Reshaping a nanobody's interface with elongation factor Tu

The starting design is a 120-residue nanobody set against a sequence from bacterial elongation factor Tu, possibly a single domain of it.

Target: MSSDIININAKLTLYTKENGGRETGIGTGYRPNHVMEYLPNSTDFPTTYIGQIDFEKDRIYPGETENVKIMFLRHQNIEELLKKGRIWWIHEGTRKIGEAEVLEILSE

Starting design: DVQLVESGGGLVQAGGSLRLSCAASGFTFDDYAMYWGRQAPGKGREWVSGISSNGGRTAYASSVKGRFTISRDNAKNTLYLQMNNLKPEDTALYYCAREKPGTPTRSYYWGQGTQVTVSS

The predicted pose of the binder on its target:
Amino acid sequence: MSSDIININAKLTLYTKENGGRETGIGTGYRPNHVMEYLPNSTDFPTTYIGQIDFEKDRIYPGETENVKIMFLRHQNIEELLKKGRIWWIHEGTRKIGEAEVLEILSE
Amino acid sequence: DVQLVESGGGLVQAGGSLRLSCAASGFTFDDYAMYWGRQAPGKGREWVSGISSNGGRTAYASSVKGRFTISRDNAKNTLYLQMNNLKPEDTALYYCAREKPGTPTRSYYWGQGTQVTVSS
């Protein structure tokens, strides 16, 4: 087990195209930006985190909610932010395209 | 149920100070960034300040920077806004806010607000 990574199970929701989400589905290995919190009226530097999203299903489409595994690099200092029930947001660049909820912190 | 209850508003002369409080309940307070907004008569709501969940990052609107200080006490589930050197243009209904999930646009739970009136 690599001590460089943190794995979680999460509930991922992709927003519909009509609500500003993606036009197409995602495949396993997807690496969006993860945003844990925003500051008001600011594009100044919301802290973003890199985390790879993996799942068994062929694709997850806009409007769907699925259980996924997410891998984060430990050196990003995200560990203290990952608590069961915590909700955060999924971005492609500045676009908010979905959200996620921590279901379980997996052992290393 | 998310509940946000503001207090500490009042009438104050220009140059004076007030400290606003926001009591939070119905959620794990220290998991969320918190915000102050305000709405002056006849105007839209504007953002005033924000603070990260652990208190380590803050942001301010340019109009209040250097005069207002946002803080939080996570043990008491309370958000604060210290307002110094108040000006008549600071007159507004002040709201605390927490981000609301489940929508693609940024949306918020808001309190009912506390009135601040600054006389010249």

All structures and binding verdicts here are computed predictions, with no experiment behind them. Residues are numbered sequentially along each chain, not by an antibody scheme.

The nanobody sits on a patch of loops and strands. Its CDR1 and CDR2 loops, with framework Trp47, gather around the target loop from Glu37 to Pro40, while its Asp31 forms a salt bridge with target Lys83. CDR3 rests against target Tyr38, Ile87 and Trp89 and reaches across to Tyr15, Asn19 and Lys96. Both chains have a Glu99 at the interface.

1. The first candidate carries S53P, T105R and R106N. Binder Ser53 hydrogen-bonds to target Glu37, Thr105 bonds through its backbone to target Lys96, and Arg106 leans on target Tyr38. Judged against the starting design, its predicted hold is looser. No reliable bound arrangement emerges. Proline lacks serine's hydroxyl and backbone NH, which may cost the bonds to Glu37, though any of the replacements could be responsible.

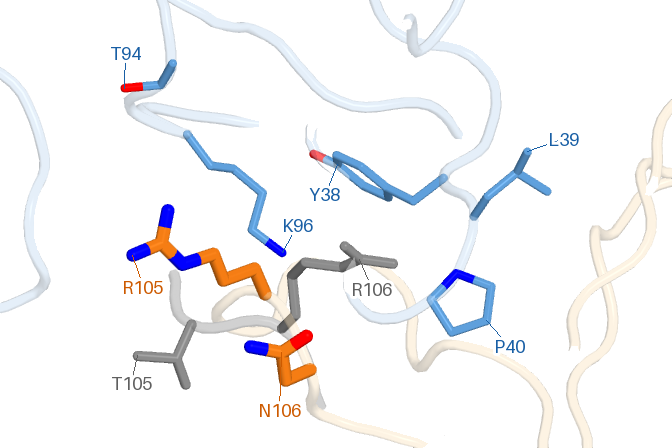
T105R and R106N laid onto the earlier pose, with old side chains gray, new ones orange, and target Tyr38, Leu39, Pro40 and Lys96 blue. Only one of the repeated predictions is pictured each time, with dashes for its possible hydrogen bonds; a bond that most other predictions lack is treated as absent in the text.

2. Next come Y35F, G50D and T103S. Binder Tyr35 hydrogen-bonds to the backbone of target Tyr38 and covers Tyr38 through Pro40, Gly50 grazes target Leu39 and Pro40, and Thr103's backbone bonds to target Tyr15 and Lys96. Binding is predicted to be weaker than for the best design so far. The placement is uncertain, but phenylalanine lacks the bonding hydroxyl, and aspartate would bring charge to a nonpolar spot.

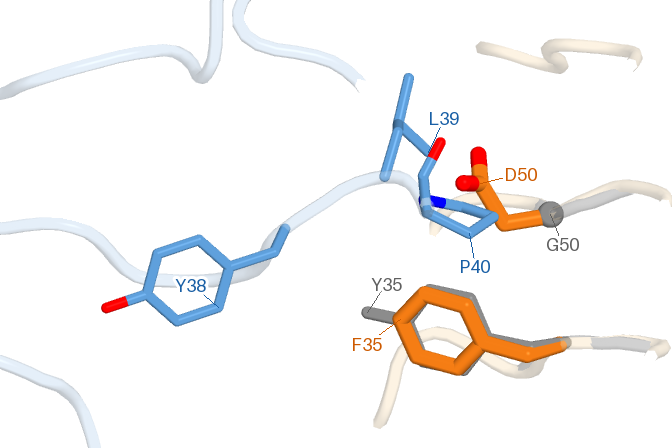
Y35F and G50D laid onto the earlier pose beside target Tyr38, Leu39 and Pro40.

3. This candidate combines D31F, E99P and P104G. Binder Asp31 engages target Lys83 and Arg86, Glu99 lies against target Tyr38 and Trp89, and Pro104 meets target Tyr15 and Asn19. Modelled binding is about level with the best design so far, which stays. Phe31 trades the salt bridge for packing along target Lys83, Gly85 and Arg86, and Gly104 gains a backbone bond to Asn19. Binder positions 33, 99 and 101 lose their packing, so gains and losses may cancel.

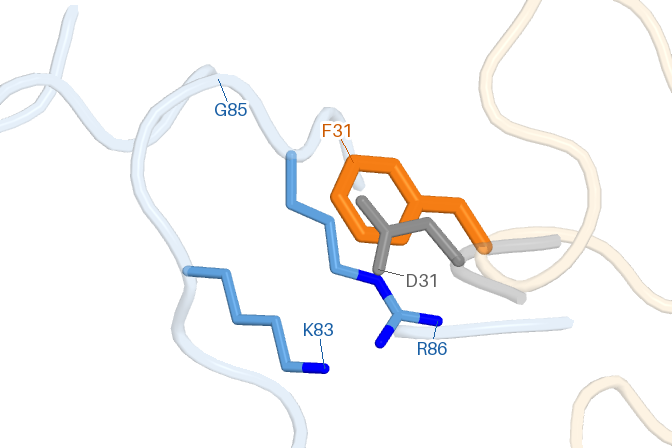
D31F beside target Lys83, Gly85 and Arg86.

4. G50F and A59L enlarge two binder residues that just reach target Leu39, while E99D shortens the side chain lying on target Tyr38 and Trp89. The predicted effect on binding is unfavorable. The complex has no dependable geometry, and crowding against the Leu39 loop is one possible cause.

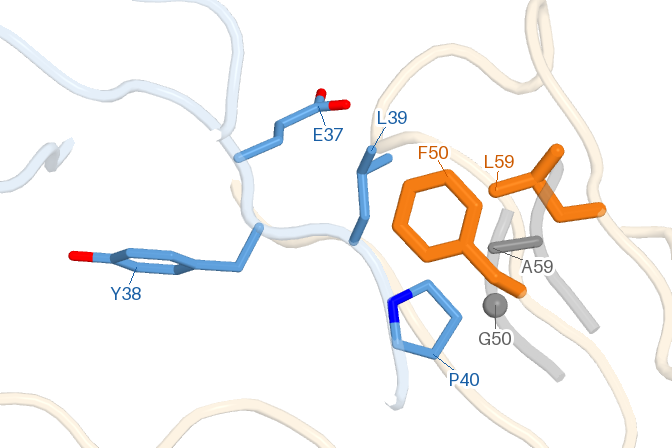
A59L and G50F near target Glu37, Tyr38, Leu39 and Pro40.

5. S53H, P101K and P104Y replace the serine bonded to target Glu37 and two prolines, one on target Ile87 and one on Tyr15 and Asn19. The computed hold is looser than that of the best design so far. New contacts cannot be assigned. Tyrosine may be too bulky at 104, and lysine may suit Ile87's nonpolar surface poorly.

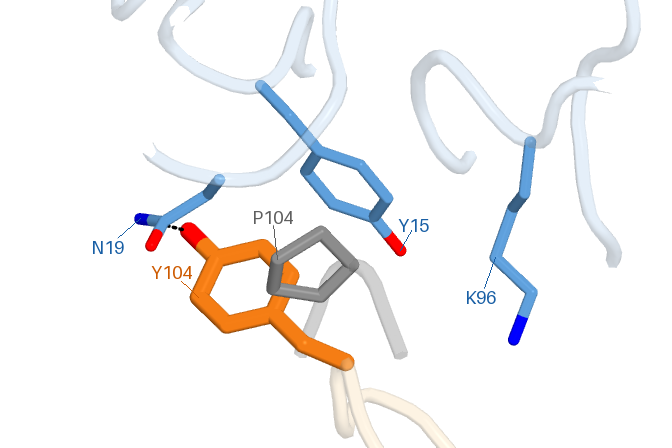
P104Y near target Tyr15, Asn19 and Lys96.

6. I51M and T103S change binder Ile51, which brushes target Leu39, and Thr103, whose backbone bonds to target Tyr15 and Lys96. Predicted binding is on par with the best design so far, and neither replacement is kept here. Met51 makes no lasting contact, while Ser103 preserves both bonds, suggesting that threonine's methyl group matters little.

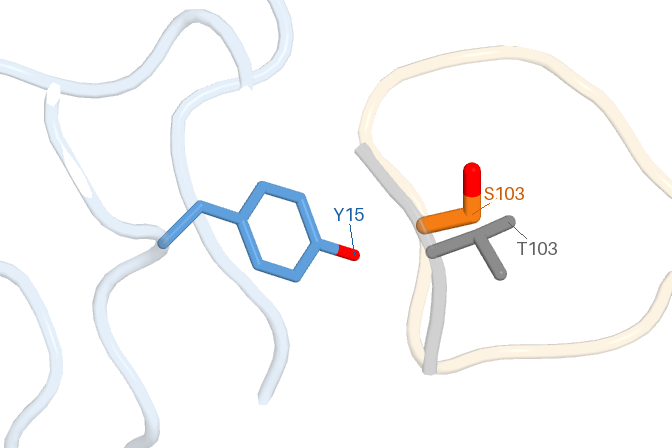
T103S beside target Tyr15.

7. E99W and T103Q put larger side chains where the binder meets target Tyr38 and Trp89, and Tyr15 and Lys96, respectively. Binding is expected to be worse than for the best design so far. The nanobody finds no convincing position, perhaps because one or both sites lack room.

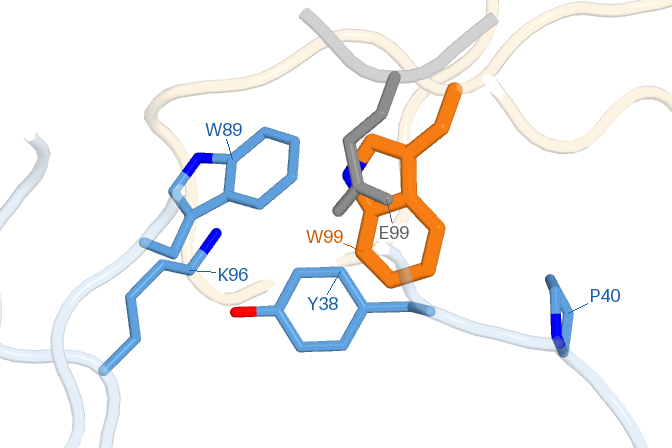
E99W among target Tyr38, Pro40, Trp89 and Lys96.

8. Y35E and P104N replace the ring covering target Tyr38 through Pro40 and the proline against target Tyr15 and Asn19. The computed effect on binding is unfavorable. The bound geometry is unresolved, but exchanging an aromatic ring for a carboxylate plausibly sacrifices packing on a largely nonpolar loop.

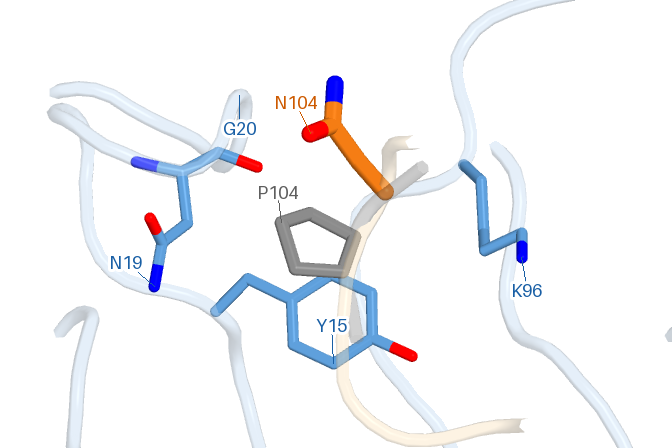
P104N near target Tyr15, Asn19, Gly20 and Lys96.

9. T103S and P104A trim neighboring CDR3 residues, the first bonded to target Tyr15 and Lys96, the second resting on Tyr15 and Asn19. The predicted hold is far firmer, and this candidate becomes the best design so far. Ser103 keeps its backbone bonds, Ala104 fits against target Tyr15 and Gly20, and binder Pro101 now also reaches target Trp89. Removing the ring at 104 may let the loop settle better. Since T103S changes little alongside I51M, P104A is the likelier contributor, though it is not tested alone.

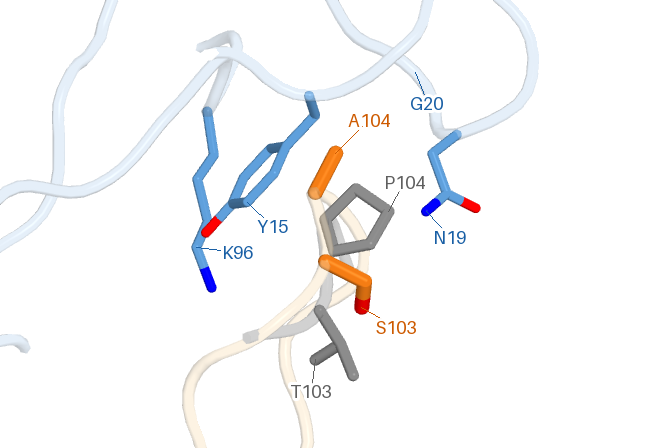
P104A and T103S beside target Tyr15, Asn19, Gly20 and Lys96.

10. With Ser103 and Ala104 carried forward, this candidate adds A59Y, P101H and R106Y. Binder Ala59 skims target Leu39 and Pro40, Pro101 lies on target Ile87 and Trp89, and Arg106 contacts target Tyr38. Modelled binding is far weaker than for the best design so far. With no trustworthy complex, the contacts cannot say which new ring is at fault.

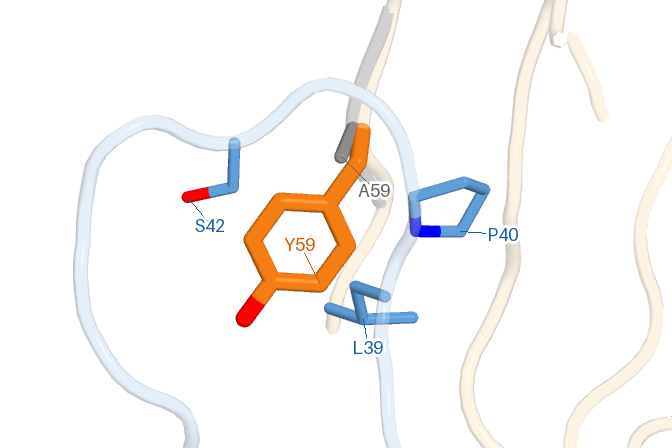
A59Y laid onto the earlier pose near target Leu39, Pro40 and Ser42.

11. S103P and R106P replace the serine bonded to target Tyr15 and Lys96 and the arginine on target Tyr38. Predicted binding is far worse than for the best design so far. No clear binding mode appears. Two prolines restrict the backbone and could pull CDR3 out of its hydrogen-bonding shape.

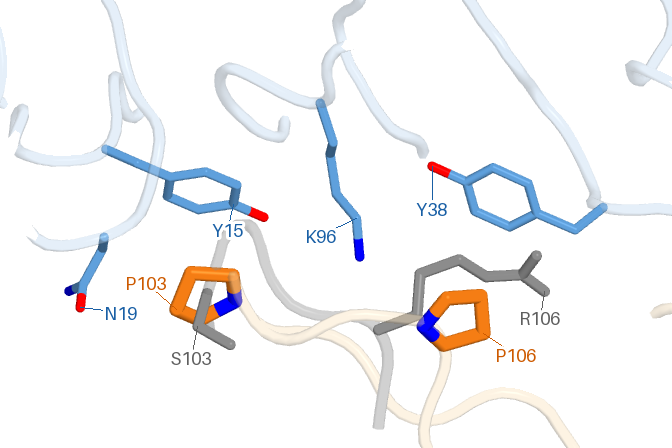
S103P and R106P near target Tyr15, Asn19, Tyr38 and Lys96.

12. Y32D, I51S and G102Y come together. Binder Tyr32 and Ile51 lightly touch target Ile87 and Leu39, respectively, and Gly102's backbone bonds to target Glu99. The expected effect on binding is strongly unfavorable. The nanobody cannot be placed reliably. Glycine allows turns that other residues resist, so losing it may distort CDR3, although the other replacements could also unsettle their loops.

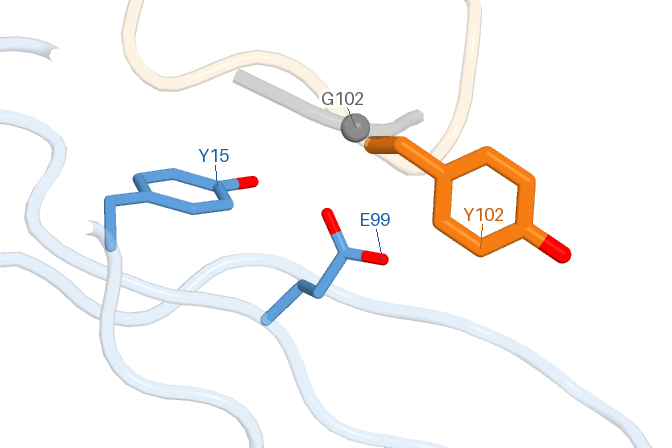
G102Y laid onto the earlier pose beside target Tyr15 and Glu99.

13. A59M lengthens the alanine at the edge of target Leu39 and Pro40, and G102N replaces the glycine bonded to target Glu99. Against the best design so far, the computed hold is much looser. Again the geometry is uncertain. Even a modest side chain may be too much at 102, but methionine's part cannot be separated.

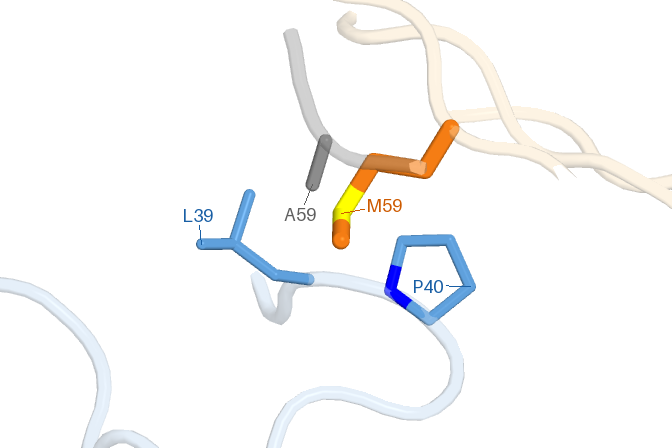
A59M beside target Leu39 and Pro40.

14. This candidate carries S53L, P101F and T105S. Binder Ser53 hydrogen-bonds to target Glu37, Pro101 rests on target Ile87 and Trp89, and Thr105 now only grazes target Lys96. Binding is predicted to be stronger, making this the best design so far, with all three replacements kept. Leu53 gives up the side-chain bond but retains the backbone one and packs against target Glu37 and Leu81. Phe101 spreads over target Ile87, Trp88, Trp89 and Glu99, while Ser105 stays peripheral. Target Tyr15 gains a bond from Gly102's backbone and loses its packing with Ala104. Broader nonpolar contact at 53, 101 or both is the likely benefit.

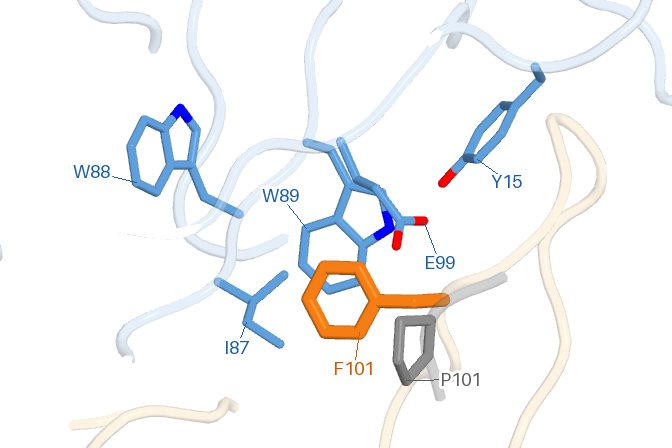
P101F among target Tyr15, Ile87, Trp88, Trp89 and Glu99.

15. S103M and A104Q enlarge the CDR3 tip. Here Ser103's backbone bonds to target Lys96, and Ala104 sits on target Gly20 while bonding backbone to backbone with Asn19. Modelled binding is far worse than for the best design so far. Both new residues make only glancing contact, and binder Gly102 loses its bond to target Tyr15. The longer side chains probably hold the backbone away from its partners.

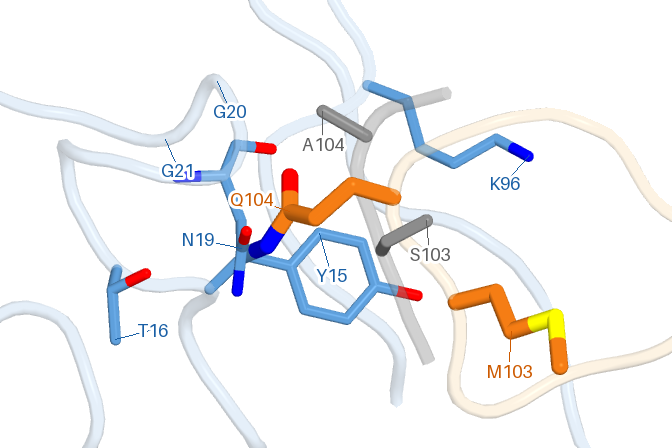
A104Q and S103M near target Tyr15, Asn19, Gly20 and Lys96.

16. F101L and S105D replace the ring spanning target Ile87 through Trp89 and the serine skimming target Asn19 and Lys96. The predicted effect on binding is strongly unfavorable. Leu101 no longer reaches target Trp88, and binder Ala33, Leu53 and Gly102 lose contacts with target Glu37, Leu81 and Tyr15, respectively. Binder Tyr32 gains packing on target Trp89 and binder Glu99 a salt bridge to Lys96, apparently without compensating. The ring may help seat the whole interface, though the new charge could also shift it.

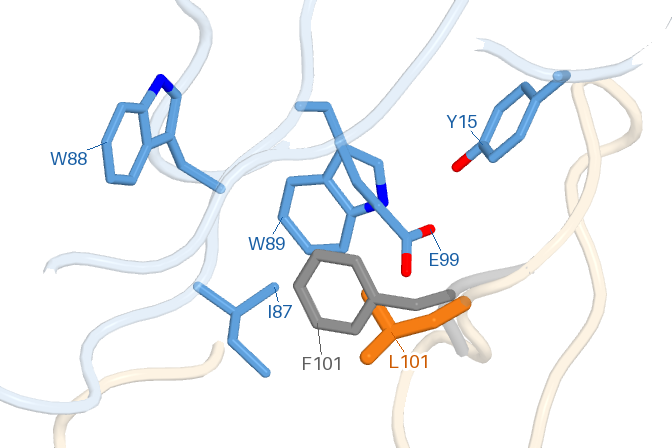
F101L among target Tyr15, Ile87, Trp88, Trp89 and Glu99.

17. G50R and G102Y replace two binder glycines, one just reaching target Pro40, the other bonded to target Tyr15 and Glu99. The expected hold is far looser than that of the best design so far. No credible complex results, consistent with little room for a side chain at one or both sites.

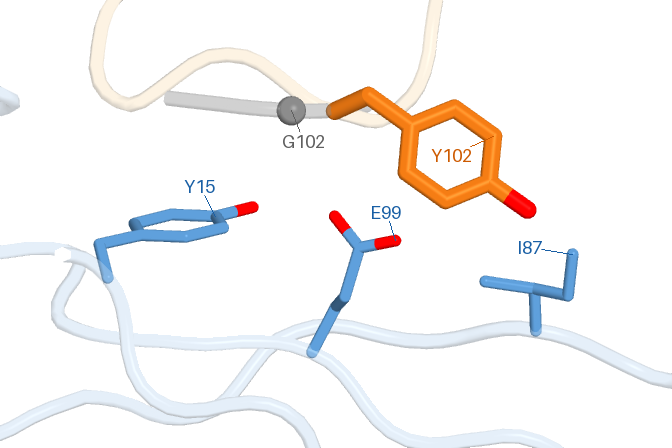
G102Y near target Tyr15, Ile87 and Glu99.

18. S52W and G102L change a serine that brushes target Glu37 and the glycine bonded to target Tyr15 and Glu99. Computed binding is far weaker than for the best design so far. The new contacts are unresolved. Losing Gly102 is again a suspect, as is tryptophan's bulk.

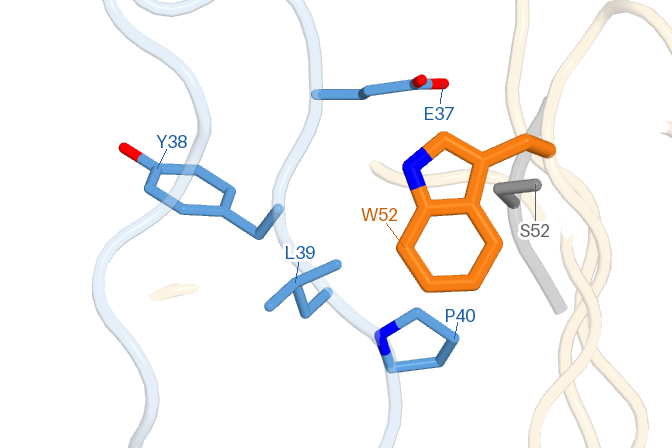
S52W near target Glu37, Tyr38, Leu39 and Pro40.

The best design overall is candidate 14, carrying S53L, P101F, T103S, P104A and T105S. It is predicted to bind far better than the starting design, with moderate confidence in the modelled interface.

Final design: DVQLVESGGGLVQAGGSLRLSCAASGFTFDDYAMYWGRQAPGKGREWVSGISLNGGRTAYASSVKGRFTISRDNAKNTLYLQMNNLKPEDTALYYCAREKFGSASRSYYWGQGTQVTVSS

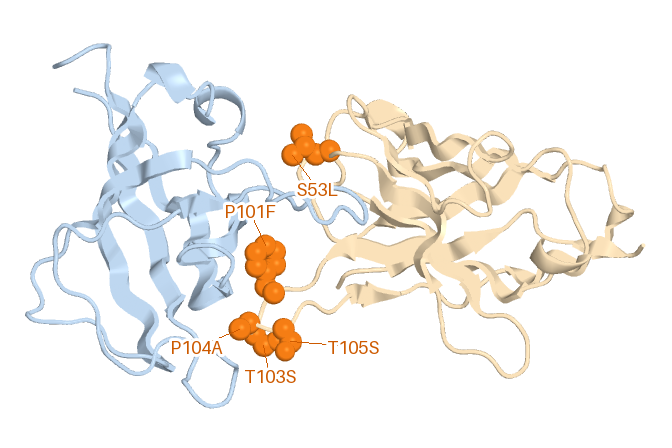
The whole final complex, with the target pale blue, the binder pale orange and side chains that differ from the start as orange spheres.

For this target, the predictions favor a CDR3 with an aromatic anchor followed by a compact tip. Binder Phe101 covers the target strand from Ile87 to Trp89. Gly102, Ser103 and Ala104 then present their backbones to target Tyr15, Glu99, Lys96 and Asn19, a job that seems to suit small residues. On either side, binder Glu99 and Arg106 lie against target Tyr38.

Elsewhere, the favored design puts nonpolar Leu53 against target Glu37 and Leu81, aromatic Tyr35 and Trp47 and small Ala59 against target Pro40, and Arg57's long side chain on target Leu39. Its acidic Asp30 and Asp31 pair with target Lys83, although phenylalanine at 31 appears tolerated in one combination.

The predictions disfavor candidates that replace binder Gly50 or Gly102, enlarge Ala59, or put long or bulky side chains at 103 and 104. Because every candidate changes several residues, these preferences are inferences, but together they favor adding nonpolar surface at 53 and 101 while keeping the CDR3 tip small.